Changes to a nanobody against vitamin B12-binding protein

The nanobody covered a surface of the Enterobacterales vitamin B12-binding protein built mostly from loops, mixing aromatic rings and prolines with polar and charged side chains. All structures and outcomes here were computed, and none was measured in an experiment.

Target sequence: MDQLASFGIPIFYADAKNIDEIAQSLDALAQYSPHPEQAHQAAASLRQQVDELKTRYASNSPRPVLLQFGTQPLFTSSAATLQSQVLSLCGAENIFADSPVPWPQVSREQVLVRKPQAIVISGNAQQIANVKAFWGPQLDVPVIALEEDWFNRAGPRIMLAAQSLCGQLAEIH

Starting nanobody: QVQLVESGGGLVQAGGSLRLSCAASGFTISKYVIYWYRQAPGKEREWVAAIPQMFDRIEYADSVKGRFTISRDNAKNTVYLQMNSLKPEDTAVYYCYVQNDDEYWGQGTQVTVSA

Predicted structure:
Amino acid sequence: MDQLASFGIPIFYADAKNIDEIAQSLDALAQYSPHPEQAHQAAASLRQQVDELKTRYASNSPRPVLLQFGTQPLFTSSAATLQSQVLSLCGAENIFADSPVPWPQVSREQVLVRKPQAIVISGNAQQIANVKAFWGPQLDVPVIALEEDWFNRAGPRIMLAAQSLCGQLAEIH
Amino acid sequence: QVQLVESGGGLVQAGGSLRLSCAASGFTISKYVIYWYRQAPGKEREWVAAIPQMFDRIEYADSVKGRFTISRDNAKNTVYLQMNSLKPEDTAVYYCYVQNDDEYWGQGTQVTVSA
């Protein structure tokens, strides 16, 4: 059984402020599980994956990345969001980490000035094509799409998005 | 035309609760990030809660976490702010806000929390 998939109850994780709190929520689920040890093992596995990603992908020169959500309007996220914390696991820099609000709307000019080297979205090949067409020649960088059910949900499956993102970012040269 | 209309403010004693409503027209709230802001006398407007369209995690300012809850009813095109355990420092005019090409603010609703 995929332990992460078995604990995909989104309402239980809605208050998690960071990935460590998702692991704490898994430990808390043990009291309601017919197999409490499996919940504790899932929490331990999640914590281990976080430590492994941070160690493997640590960088003294983090790659600047745009987290892009939509095109019209163009939204991004700040350091407070789980999506930005996933970038941090991969040793990447969120170009809008310092936003005073969690979900700022930004202009093309604000993005271009910050010179991202990659764009991360949630979606599929169609959304990649839409994002590339949106930018045209003004910003010609890799676009990485993550599975929406992994990346957009506050739960343990966010680690599947993190694994995918870190791997894909490491392939950019 | 985009409009936002807040209601539900009033006077309440510390420890009390209020529920604010923001009725939206001219756009579909489920397609946008909706914010609640507040402005205390003599202070700048500050955000307190944000409900995104595509994520299940809602964001709150540290000063209201655990006490305030933002929610929406897409059928009524309305956003709510449930405010519990109110403190005198929560006294402010509360605004809902959306950026839909331009910035749109409601007219605000006064919340006053007495000691």

Residues were numbered sequentially along each chain, not by an antibody scheme. Every change was made in the binder, on the best sequence so far, called the working design.

The first design combined Met54Ser and Phe55Ile in CDR2. Both original residues touched target Phe69, and Phe55 also reached target Gln83, Trp103 and Asn152. The design was predicted to bind far worse and could not be placed reliably. Lost nonpolar surface was a plausible cause, though neither change was isolated.

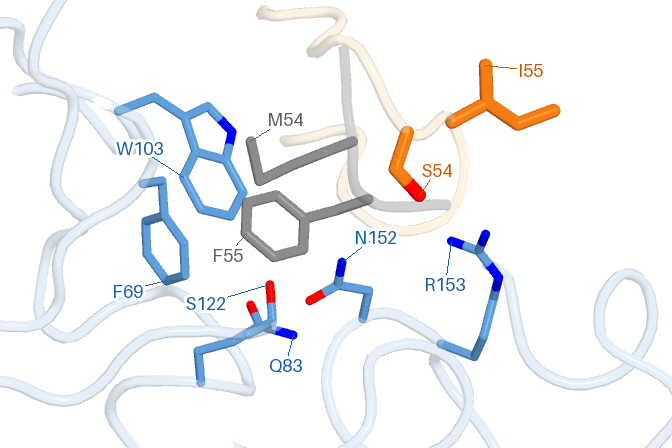
Met54Ser and Phe55Ile overlaid on the earlier pose, with old side chains gray, new ones orange and target residues, including Phe69 and Trp103, blue. Each close-up shows one of several predicted models, with close polar atoms joined by dashes; the text goes by what most predictions agree on, which may be fewer bonds.

Asp56Arg and Glu59Lys reversed two CDR2 charges. Asp56 had contacted target Arg153 and hydrogen-bonded to the Ala154 backbone, while Glu59 lay against target Pro102 and Trp103. A large predicted loss followed, with no dependable pose. Repulsion from target Arg153 and Lys17 may have contributed.

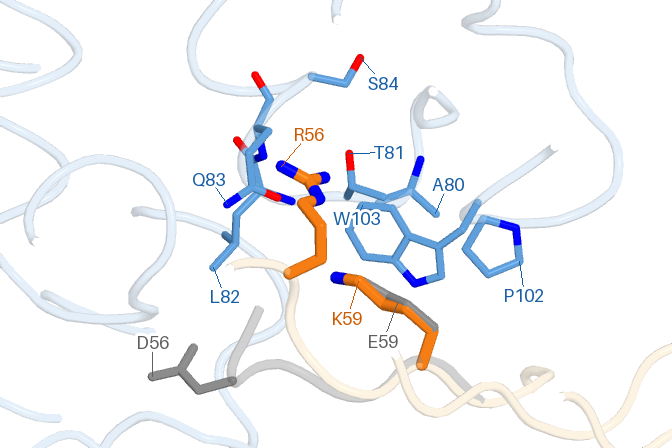
Asp56Arg and Glu59Lys overlaid on the earlier pose, near target Leu82, Pro102 and Trp103.

Met54Phe and Arg57Tyr replaced the methionine beside target Phe69 and a CDR2 arginine touching target Ala16, Lys17 and Leu82. This pair scored above the start and became the working design. Phe54 reached target Phe69, Phe75 and Trp103, and its backbone hydrogen-bonded to Asn152. Tyr57 met target Leu82, Trp103, Arg153 and Ala154 and hydrogen-bonded to Gln83, while binder Asp56 gained a salt bridge to target Arg153. Fuller packing among the aromatic rings probably helped.

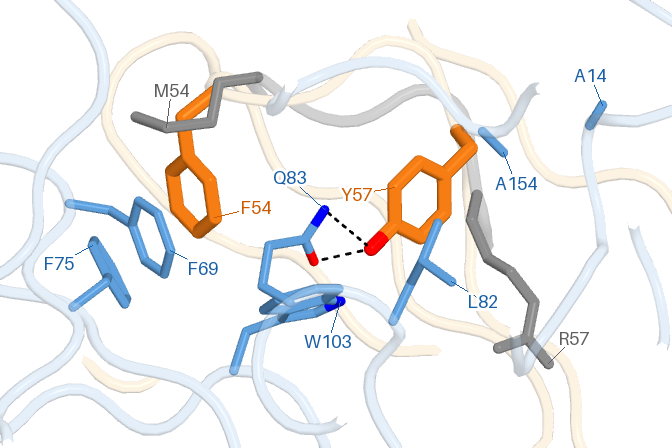
Met54Phe and Arg57Tyr with target Phe69, Phe75, Gln83 and Trp103.

Tyr57Gly removed the new ring from between target Leu82, Gln83 and Trp103. Predicted binding was about the same, and the tyrosine was kept. Gly57 made a backbone hydrogen bond to target Trp103. The side chain thus seemed dispensable, pointing indirectly to binder Phe54 in the preceding gain.

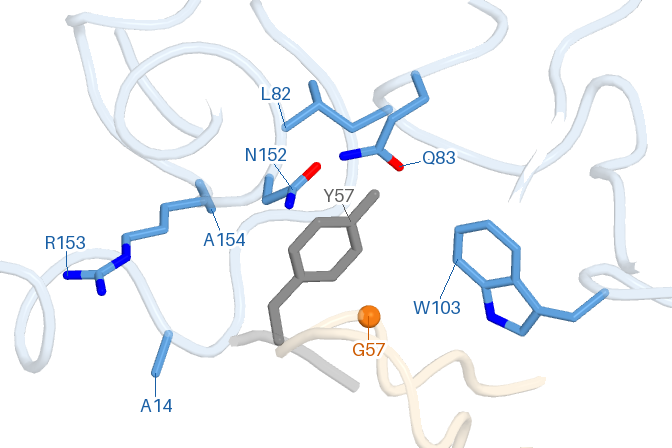
Tyr57Gly with target Leu82, Gln83 and Trp103.

Ala50Phe and Glu59Ala altered CDR2 beside target Pro102 and Trp103, which Ala50 grazed and Glu59 contacted more fully. The changes were predicted to diminish binding sharply, and no credible pose emerged. A ring may have been too bulky at position 50, or alanine too short at 59.

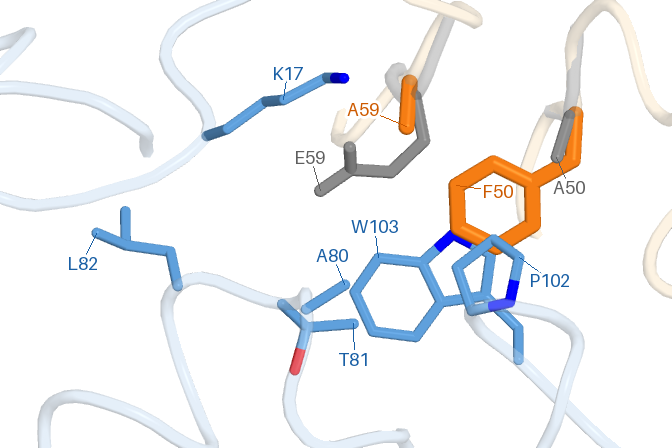
Ala50Phe and Glu59Ala overlaid on the earlier pose, near target Pro102 and Trp103.

Tyr35Phe in CDR1 was paired with Asp101Tyr in CDR3. Tyr35 had rested on target Val101 and Pro102 and hydrogen-bonded to the Trp103 backbone, while binder Asp101 hydrogen-bonded to target Gln105. The design scored far below the working design, its placement uncertain. Losing either the tyrosine hydroxyl or the small acidic side chain could have been responsible.

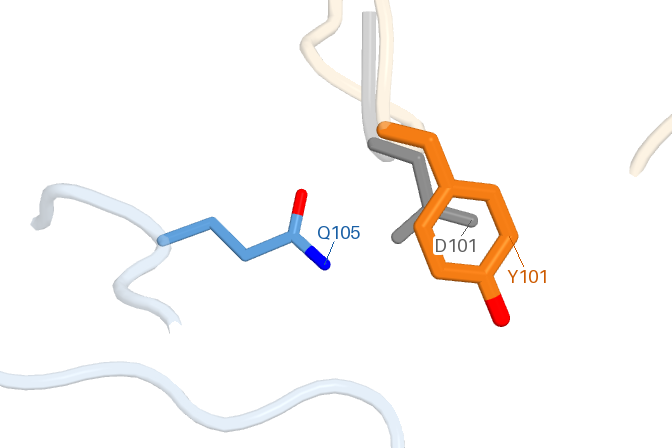
Asp101Tyr overlaid on the earlier pose, beside target Gln105.

Phe55Gly and Asp56Asn removed the ring touching target Phe69 and Trp103 and the charge paired with target Arg153. The predicted loss was large, leaving no trustworthy model of the complex. Glycine probably left a gap and loosened the loop, and asparagine could not preserve a salt bridge, but their effects were not separated.

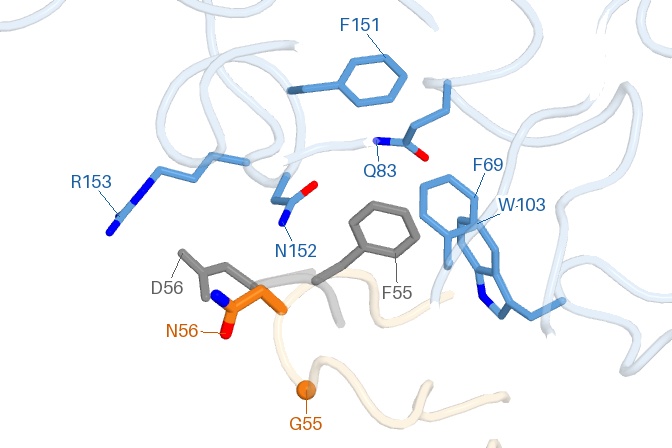
Phe55Gly and Asp56Asn overlaid on the earlier pose, near target Phe69, Trp103 and Arg153.

Lys31Tyr and Tyr32Gly shifted a tyrosine along CDR1, where Lys31 had skimmed target Pro73 and Phe75 and Tyr32 had leaned on both. The design scored about level with the working design and was not adopted. Tyr31 took up the contact with target Pro73, and binder Gln99 met target Phe75, perhaps compensating for the missing ring.

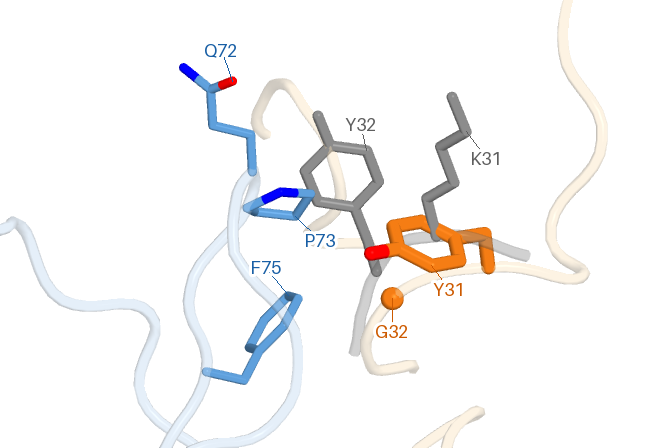
Lys31Tyr and Tyr32Gly with target Gln72, Pro73 and Phe75.

Phe55Tyr added a hydroxyl to the ring among target Phe69, Gln83, Trp103 and Asn152. This change alone was predicted to diminish binding greatly, and the pose became unreliable. The site seemingly lacked room for the hydroxyl or a partner to offset its burial.

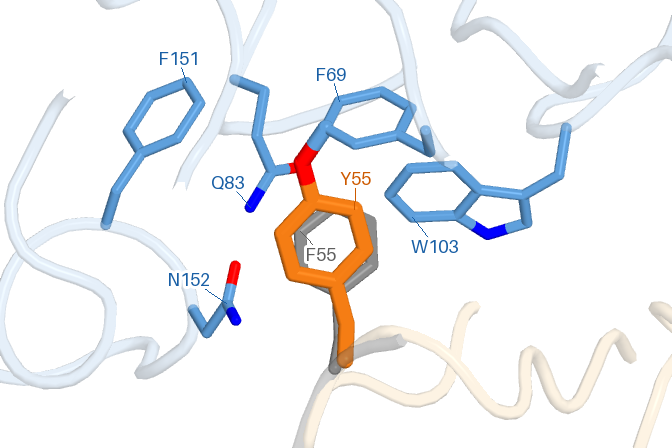
Phe55Tyr with target Phe69, Gln83, Trp103 and Asn152.

Tyr35Gly and Tyr57Gln replaced one ring against target Val101 and Pro102 and another against target Leu82 and Trp103. The design was predicted to bind much worse and had no settled placement. Since position 57 had tolerated glycine, loss of binder Tyr35 was the likelier cause.

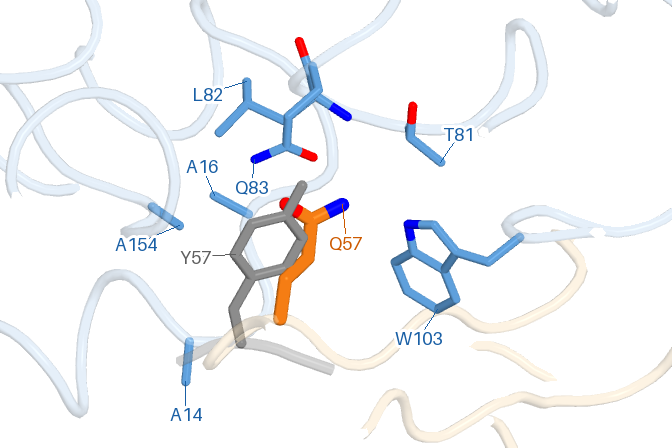
Tyr57Gln with target Leu82, Gln83 and Trp103.

Lys31Tyr returned alongside Asp101His, affecting a light contact with target Pro73 and Phe75 and the hydrogen bonding to target Gln105. The result was a large predicted loss without a reliable pose. Tyr31 had been tolerated earlier, albeit beside Gly32, so the histidine was the stronger suspect.

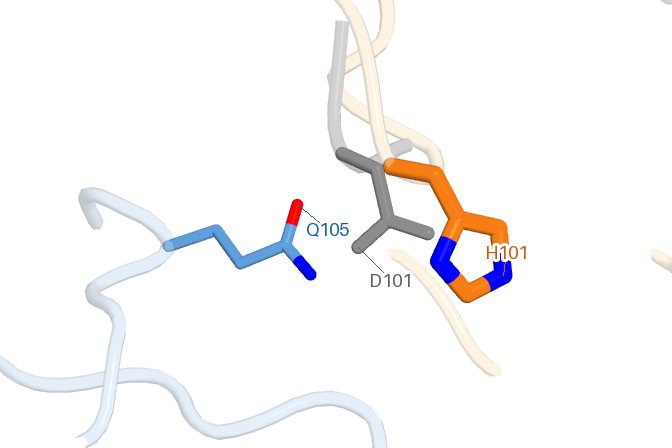
Asp101His overlaid on the earlier pose, beside target Gln105.

Glu59Leu replaced the acid lying against target Pro102 and Trp103. It was predicted to boost binding greatly and entered the working design. Leu59 kept both contacts and added target Lys17, while binder Ile58 gained a backbone hydrogen bond to target Ala14. Leucine probably suited the proline and indole rings because it covered them without burying a charge.

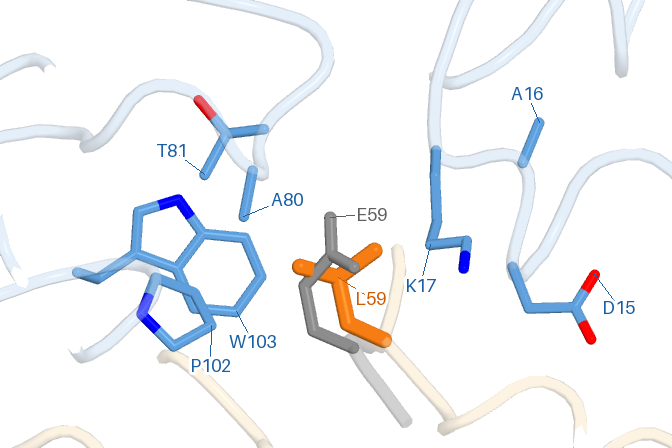
Glu59Leu with target Lys17, Pro102 and Trp103.

Tyr57Arg was combined with Tyr97Met in CDR3. Tyr57 then touched target Ala14, Gln83, Trp103 and Ala154, whereas Tyr97 had no consistent partner. Predicted binding hardly moved, and neither change was retained. Arg57 hydrogen-bonded to the backbone of target Ala14 and Ala16, and Met97 only brushed target Val101. Position 57 again appeared able to trade one set of contacts for another.

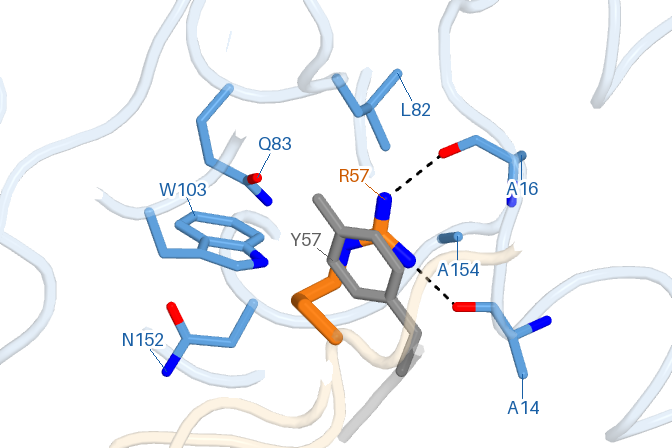
Tyr57Arg with target Ala14, Ala16 and Trp103.

Gln53Ser and Phe55Leu changed a CDR2 residue with no lasting target contact and the ring among target Phe69, Gln83, Trp103 and Asn152. The pair gave a predicted gain and was carried forward. Ser53 also lacked a steady partner and Leu55 kept the same neighbours, so the contacts did not explain the gain. Leucine may simply have fitted more comfortably.

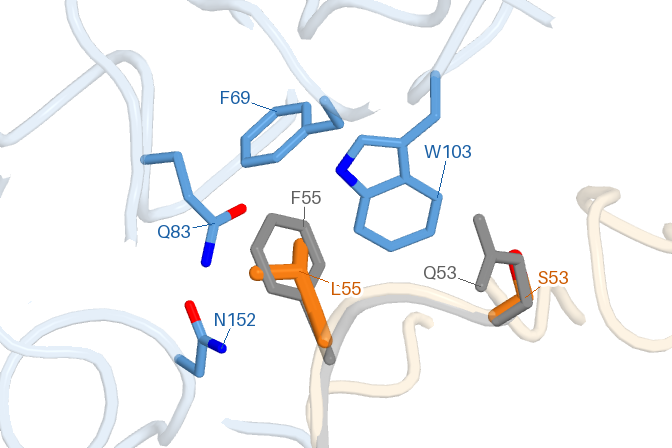
Gln53Ser and Phe55Leu with target Phe69, Gln83, Trp103 and Asn152.

Pro52Phe and Tyr57Asn replaced a CDR2 proline resting on target Trp103 and the tyrosine now touching target Ala16, Leu82, Trp103 and Ala154. The design scored far below the working design, and its position on the target was unresolved. Given the tolerance at position 57, crowding or reshaping of the loop by Phe52 seemed the more likely reason.

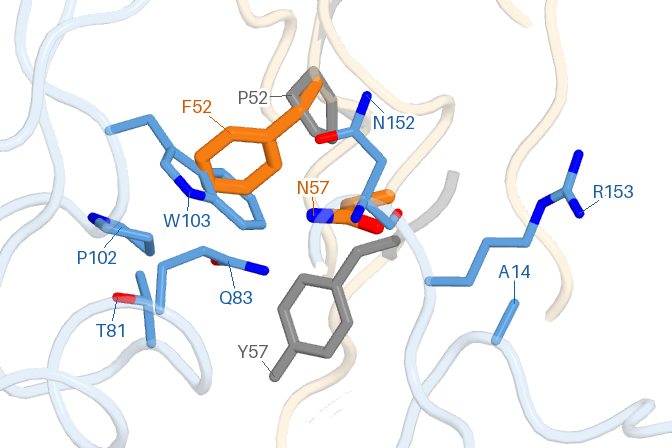
Pro52Phe and Tyr57Asn overlaid on the earlier pose, near target Gln83, Pro102 and Trp103.

Tyr57Met and Asp101Ile removed side chains that hydrogen-bonded to the target's Ala16 backbone and Gln105, respectively. This design was predicted to bind far worse. Met57 touched target Leu82, Arg153 and Ala154, while Ile101 lay against target Gln105 and kept only its backbone hydrogen bond. Every design replacing binder Asp101 had fared badly, which suggested a need for aspartate. Its bonds to Gln105 were not a full explanation, since the Tyr57Gly design had lost them at no evident cost.

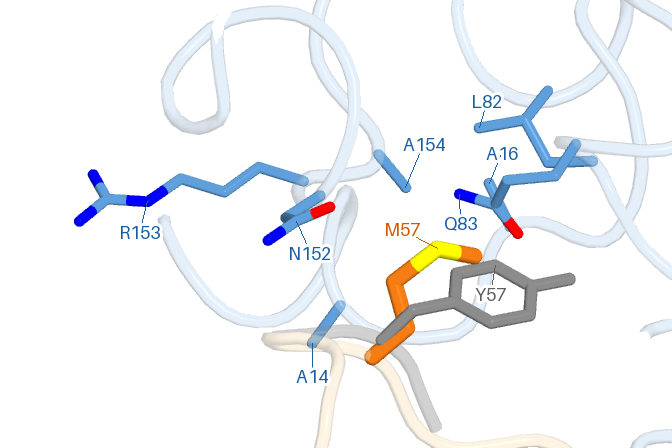
Tyr57Met with target Ala16, Leu82, Arg153 and Ala154.

The best design carried Gln53Ser, Met54Phe, Phe55Leu, Arg57Tyr and Glu59Leu, all in CDR2. It was predicted to bind far better than the start, with a confidently modelled interface.

Final nanobody: QVQLVESGGGLVQAGGSLRLSCAASGFTISKYVIYWYRQAPGKEREWVAAIPSFLDYILYADSVKGRFTISRDNAKNTVYLQMNSLKPEDTAVYYCYVQNDDEYWGQGTQVTVSA

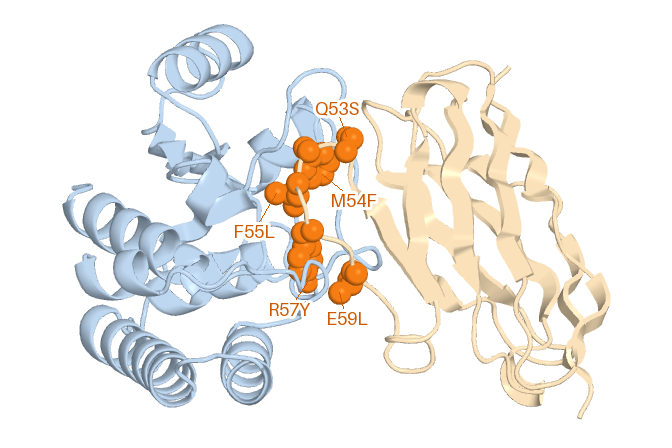
The final complex, with the target pale blue, the binder pale orange and side chains differing from the start as orange spheres.

Overall, the predictions favored nonpolar CDR2 side chains over target Phe69, Phe75, Pro102 and Trp103. Leucine at binder position 59 had the clearest support, while phenylalanine at 54 and leucine at 55 each arrived in a paired change. Paired changes also argued for keeping binder Tyr35 with its hydroxyl, Asp56 opposite target Arg153, Asp101 beside target Gln105, and compact residues at 50 and 52. Binder position 57 accepted tyrosine, glycine or arginine, and the CDR1 ring could sit at 31 or 32. The predictions disfavored tyrosine at 55 and, less certainly, positive charges at 56 and 59, bulky rings at 50 and 52, and very small side chains at 35, 54, 55 and 59.